# Tuning a minibinder against AlkB

The site considered here, on the alpha-ketoglutarate-dependent dioxygenase AlkB from Pseudomonadota, posed a mixed chemical problem. Built mostly from loops, it set positively charged side chains beside hydrophobic patches and backbone groups able to form hydrogen bonds. A binder covering such a surface has to bury the oily parts while offering partners to the polar groups it takes out of water.

Target sequence: MTGDLFADIEPGQSWREELAAGAVVLRRYALPWDEALFAALGVLTDKAPFRHMVTPGGFDMSVAMSNCGRLGWVTDRSGYRYDTHDPQTGLPWPAMPTAFVEMARSAADAAGFSGFAPDACLINRYAPGAKLSLHQDKDELDLAAPIVSVSLGVPATFLFGGCQRADKCARVPLAHGDVVVWGGPARLRYHGVLPIKAAHHPATGSHRINLTFRKVR

Starting minibinder, 88 residues: QEPNLDDEDWMIIDYLKEEYAKKIREEQGIDSDDDEEAYDQEEIDKFIDDLLENPEMLEFIREIFNEKFDLDFEEFLRAVRAEREARR

Computed backbone of the complex, before any changes:
Amino acid sequence: MTGDLFADIEPGQSWREELAAGAVVLRRYALPWDEALFAALGVLTDKAPFRHMVTPGGFDMSVAMSNCGRLGWVTDRSGYRYDTHDPQTGLPWPAMPTAFVEMARSAADAAGFSGFAPDACLINRYAPGAKLSLHQDKDELDLAAPIVSVSLGVPATFLFGGCQRADKCARVPLAHGDVVVWGGPARLRYHGVLPIKAAHHPATGSHRINLTFRKVR
Amino acid sequence: QEPNLDDEDWMIIDYLKEEYAKKIREEQGIDSDDDEEAYDQEEIDKFIDDLLENPEMLEFIREIFNEKFDLDFEEFLRAVRAEREARR
């Protein structure tokens, strides 16, 4: 029995792992979009380069960030917000590529959230040692929409907790092509990323890239 | 009901906890590249309790905080204490 389960996993095959009610990991789900995603990322980052944002209190974030879509998440000395314009370039954020929209909608559908129409995509780049502290995604108007989180490049350990900060966290290994979707009863669960360990991926070198799709408005 | 600490405050706590761990590892001659990060609220609470009870640790953390952040350390510390006491 156990041997058949592991022996039935074919190269490139996607599968589903449940984290909680309303939250799943879709393993290897983004791999069919791999080339399209990286081609689009090259264009996007030429227009809106990665930058290390600063919190209102002066904390330099270890994760480098950019955005695409109608709205981008930003932080600086004036506060945390969603903005139609990149404060660094003064221009609107680049449009969300068709491949991004199609992949995010497909992943949300596979996770049980039909009709997902993201208007924001936060693009995170983790160098070795970069991390993202435990937090909630609660600045969106329509909390019925899920979060779709796509991992590219070197692996990371994703922390997935409960709706209260003190709740225990699951440690979820994420690898290139894995997609996490959370919504419904899980929409406000705390989550984070442990410091990235030194590793290598042919497409990203030592970096992890994460795409976080949200419906803000 | 507003929380005593916001997301930035928790990022600062994480930063300070890691800087203190680096100091301890260096004093013990341990390789600083050996990084074990556990987001365990019990470990964070122990760091906070130690900080609030140990004057030498407090002074070390105060210096790091004031060097790194353009914030009032005493106000930050008061919020941290209030948050910890709310969960006891």

All structures and outcomes described here were computed, and none reflects a measured affinity.

In the starting model, the binder's first helix placed E8 against the target's T55 and G57, W10 against R165, M11 and Y15 against F59, and D14 against S133. Further along the binder, Y39 lay on the target's L134 and L159, while a loop holding F69, D70 and L71 met the target's F59, R77 and G57, respectively. Each round applied swaps to the current lead, which was replaced only after a predicted gain.

## Round 1: D14E, D35P, F69P

Together, D14E, D35P and F69P produced a large predicted loss. Binder D14 had hydrogen-bonded to target S133, and binder F69 had rested on target F59, but the variant could not be placed reliably. Proline restricts the backbone and lacks an amide hydrogen, so it may have disturbed helix 2 at position 35 or the loop at 69. No single swap could be blamed.

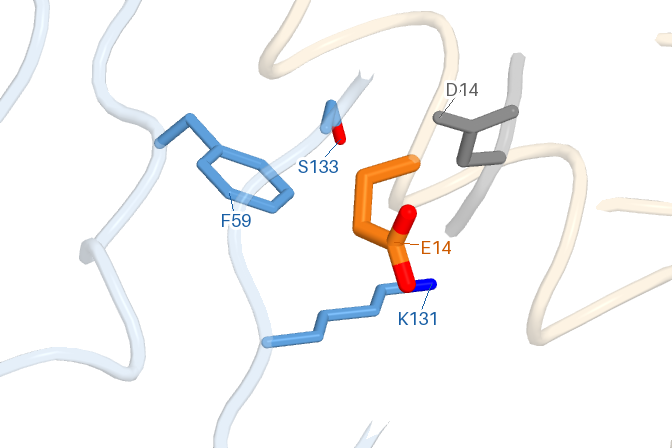
D14E overlaid on the earlier pose, with the old side chain gray, the new one orange, and target residues F59, K131 and S133 blue. Only one of the repeated predictions is pictured each time, with dashes for its possible hydrogen bonds; the description keeps to bonds found in a majority of the models.

## Round 2: M11Y, A38K, Y39W

The predicted effect of M11Y, A38K and Y39W was strongly negative. No dependable binding arrangement emerged. Bulkier rings may have crowded the hydrophobic contacts of binder M11 and Y39, and the new lysine may have repelled target R171, which the alanine had grazed.

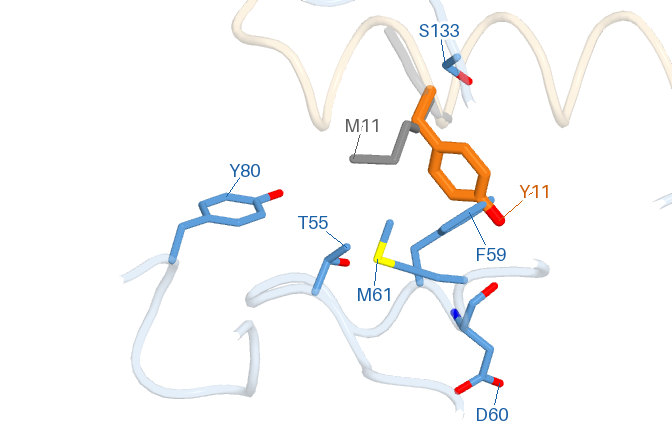
M11Y overlaid on the earlier pose, near target T55, F59, M61 and S133.

## Round 3: F69I

F69I alone gave a predicted gain and became the current lead. Like the phenylalanine, the isoleucine in this binder loop lay against target F59. Elsewhere, binder E18 gained a salt bridge to target K131. The smaller, branched side chain may have let the binder settle differently while preserving the hydrophobic contact.

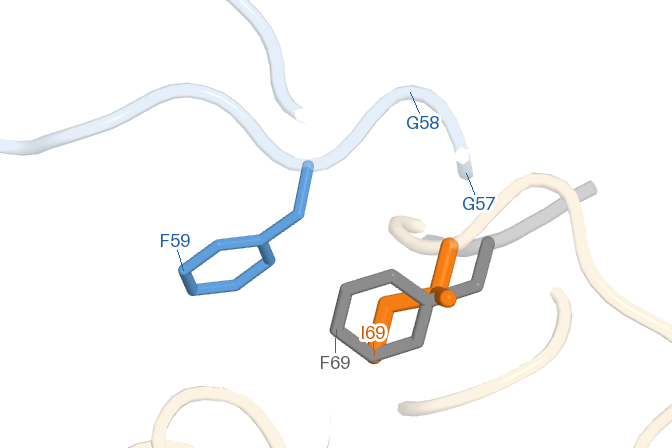
F69I beside target G57, G58 and F59.

## Round 4: M11E, E18L, D40E

M11E, E18L and D40E left the prediction essentially unchanged and were not kept. Binder E11 formed a salt bridge to target K131 and hydrogen bonds to target S133, while binder E40 paired with target R171. Binder position 18 traded its own salt bridge to K131 for nonpolar contact. New polar bonds need not bring a net benefit, since charged groups must shed water to form them.

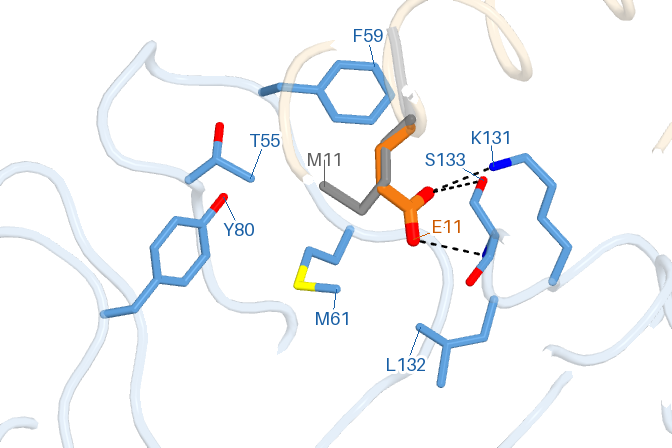
M11E among target F59, M61, K131 and S133.

## Round 5: I13F, Y39F, D40E

I13F, Y39F and D40E had a positive predicted effect, and all were carried forward. Without its hydroxyl, the binder's ring at 39 stayed on target L159 but exchanged L194 for C169 and R171. Binder F13 made no lasting contact, and E40 only brushed target K168. Backbone hydrogen bonds also appeared, linking binder D14 to target K131 and binder E36 to target R171. A better seat for helix 2 was plausible, though no swap was isolated.

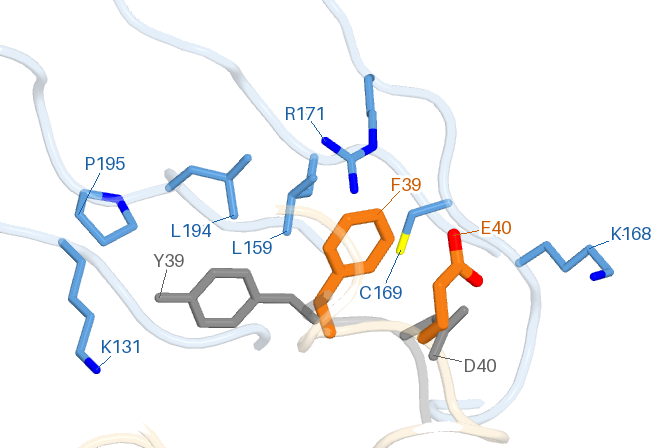
Y39F and D40E near target L159, K168, C169, R171 and L194.

## Round 6: M11E, E19V, Q41D

A predicted loss followed M11E, E19V and Q41D. Binder E11 again bonded to target K131 and S133, but binder F39 slid from target C169 and R171 onto L194. Binder position 41 loosened its contact with target A166, and position 19 had no steady partner before or after. These changes did not reveal which swap was costly.

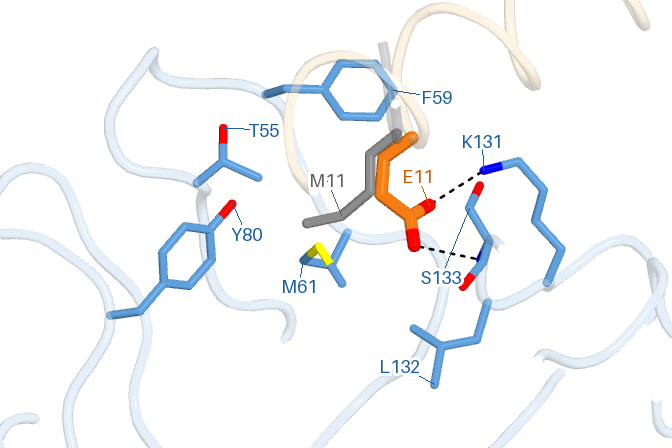
M11E with target T55, F59, K131 and S133.

## Round 7: E8T, W10K, E37Y

E8T, W10K and E37Y brought a large predicted loss, leaving the binder's position uncertain. Threonine may have been too short to replace the hydrogen bonds from binder E8 to target T55 and G57. Lysine put a positive charge where binder W10 had leaned on the positive target residue R165. Binder E37 had only skimmed target R171.

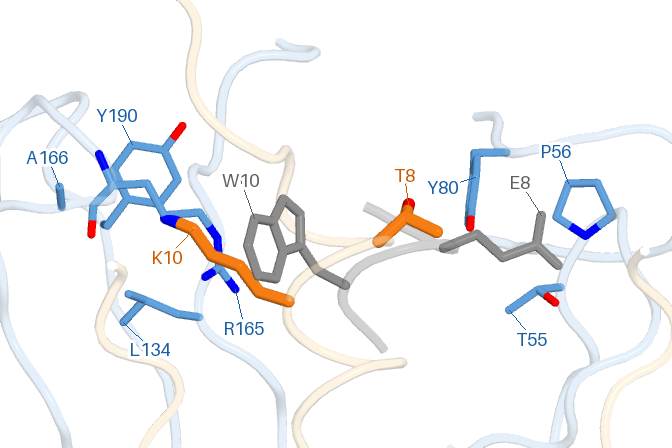
E8T and W10K overlaid on the earlier pose, near target T55, P56, Y80 and R165.

## Round 8: M11E, E18L, E53D

With M11E, E18L and E53D, the predicted effect was positive, making this the current lead. Binder E11 kept the methionine's contacts with target F59 and M61, adding a salt bridge to K131 and hydrogen bonds to K131 and S133. Binder L18 lay across target K131 and P195, and binder E36 gained a hydrogen bond to target T157. Binder D53 had no stable partner.

Glutamate seemed to suit this spot by offering both a hydrocarbon stem and a charged tip. Yet M11E had accompanied a loss in round 6 and, even with E18L, no change in round 4, so any benefit apparently depended on the surrounding sequence.

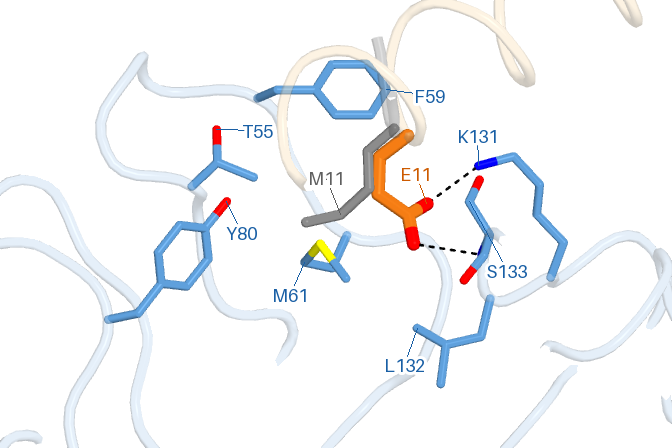
M11E alongside target F59, M61, K131, L132 and S133.

## Round 9: E8F, F39V, D70H

The combination of E8F, F39V and D70H caused a large predicted loss and yielded no trustworthy complex. It removed the carboxylate that bonded to target T55 and G57, shrank the side chain covering target L194 and P195, and took away the acidic partner of target R77. Any of these could have mattered.

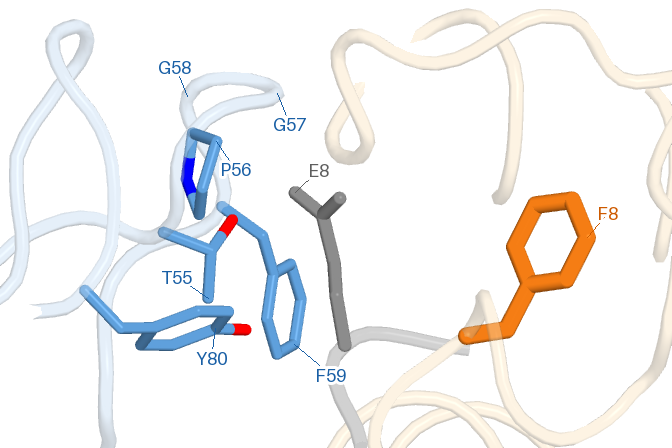
E8F overlaid on the earlier pose, beside target T55, G57 and Y80.

## Round 10: E11D, D14S, L18A

For E11D, D14S and L18A, the predicted effect was sharply negative. All three swaps shortened helix 1 side chains that had gathered around target K131, two of which also bonded to target S133. Lost reach was a likely cause, but the model was too uncertain to show new contacts.

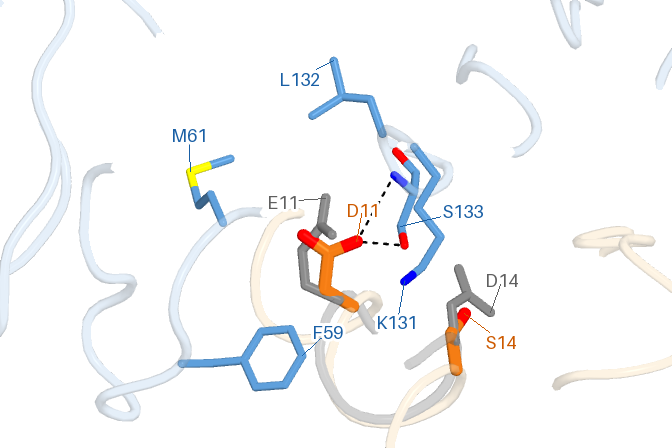
E11D and D14S near target F59, M61, K131 and S133.

## Round 11: E8D

E8D by itself led to a predicted loss. The aspartate retained the charge and the hydrogen bonds to target T55, G57 and Y80, but binder E11 lost contact with target M61. Holding the same bonds with a shorter side chain may have pulled helix 1 out of its preferred position.

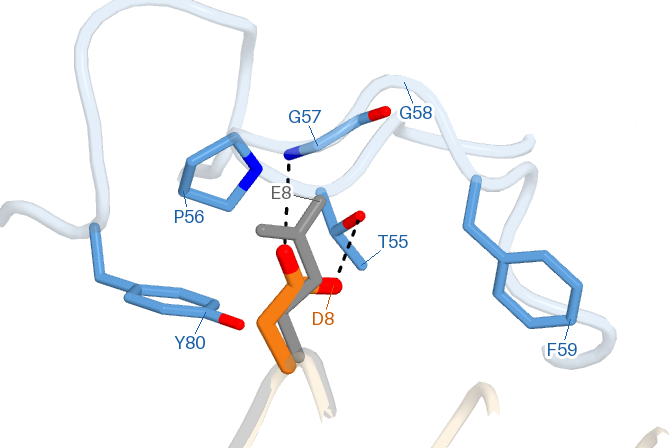
E8D beside target T55, P56, G57 and Y80.

## Round 12: Q41D

The single swap Q41D delivered a predicted gain and was kept. Neither residue at this helix 3 position held a steady contact with the target, so contacts did not explain the result. The same swap had been part of the loss in round 6, a reminder that a group's outcome says little about each member.

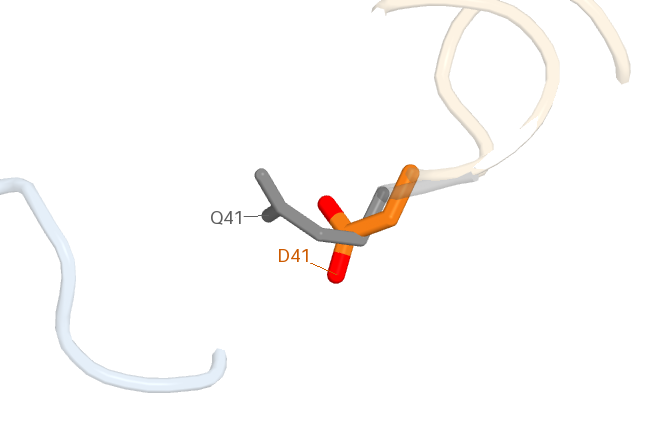
Q41D, with no target residue close enough to be drawn.

## Round 13: E27Q

E27Q was neutral in the prediction, so the current lead stayed. This helix 1 position engaged no target residue consistently in either form, which may explain why its charge mattered little.

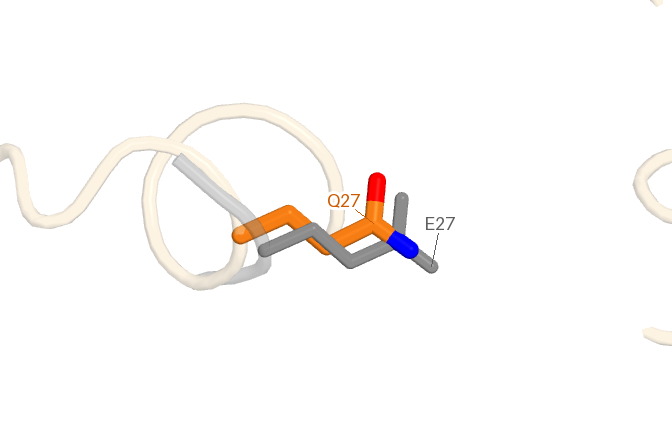
E27Q, with no target residue within drawing range.

## Round 14: F39G

F39G resulted in a large predicted loss. Glycine could not replace the ring's contacts with target L194 and P195. Binder D35 also lost target P195, E36 its hydrogen bond to target T157, and E11 its contact with target M61. The ring probably anchored helix 2, and flexible glycine may also have weakened the helix itself.

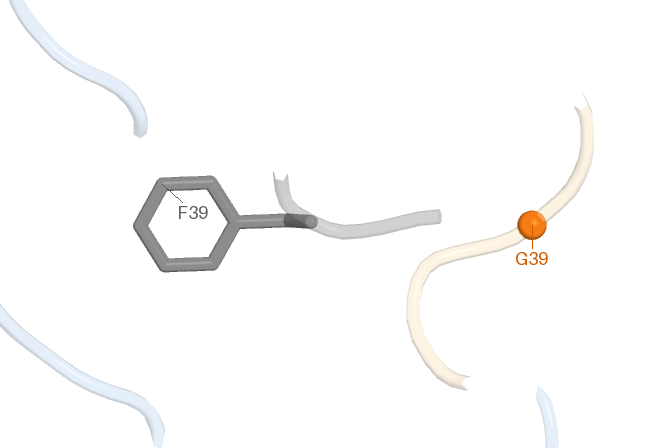
F39G with the old binder overlaid on the new pose and no target residue near enough to draw.

## Round 15: E40R

E40R made no appreciable predicted difference and was not adopted. The salt bridge from binder E40 to target R171 gave way to a glancing contact. Tolerance of a charge reversal suggested that this pair contributed little.

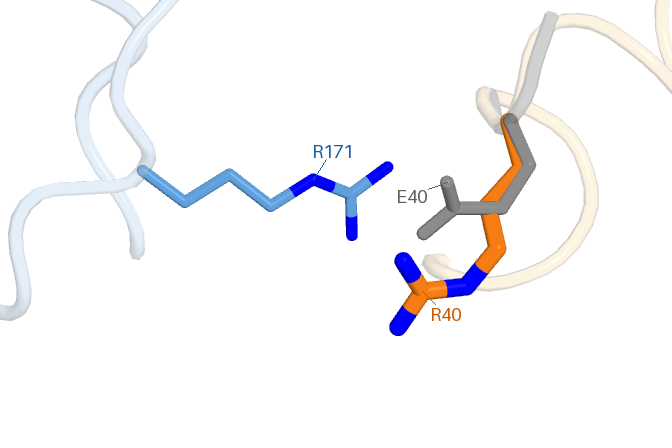
E40R next to target R171.

## The resulting design

The best design was the lead from round 12, a large predicted gain over the start. It carried M11E, I13F, E18L, Y39F, D40E, Q41D, E53D and F69I, and its interface was modelled with confidence.

Final sequence: QEPNLDDEDWEIFDYLKLEYAKKIREEQGIDSDDDEEAFEDEEIDKFIDDLLDNPEMLEFIREIFNEKIDLDFEEFLRAVRAEREARR

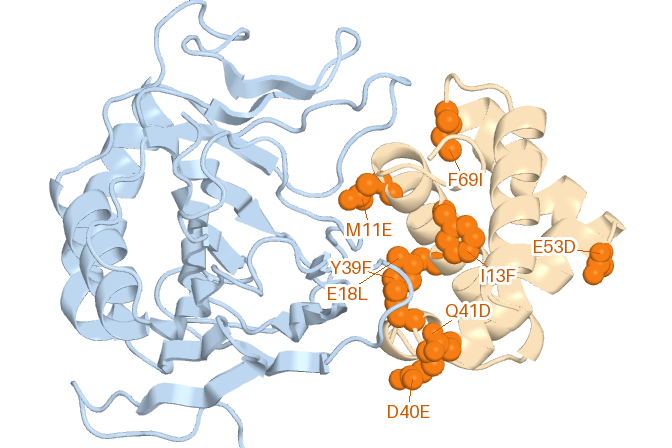
The whole final complex, with the target pale blue, the binder pale orange, and side chains that differ from the start as orange spheres.

On the binder's first helix, the predictions favored acidic side chains with enough reach: glutamate over aspartate at 8 for target T55 and G57, and E11 with D14 for target K131 and S133. Nonpolar binder residues flanked them, with W10 on target R165, I12 and Y15 on target F59, and L18 on target K131 and P195. Of these positions, only 8 was tested alone.

Elsewhere on the binder, they favored phenylalanine at 39 over the target's L194 and P195, and isoleucine at 69 against target F59. Binder E36 and D70 supplied acidic partners for target R171 and R77, and aspartate was preferred at 41 for no visible reason. Positions 27 and 40 tolerated the charge changes tried. The predictions argued against shortening E8 or stripping the ring from 39 and, on evidence from grouped swaps, against trimming the residues around target K131, enlarging 11 and 39, or introducing lysine at 10 or 38 and proline at 35 or 69.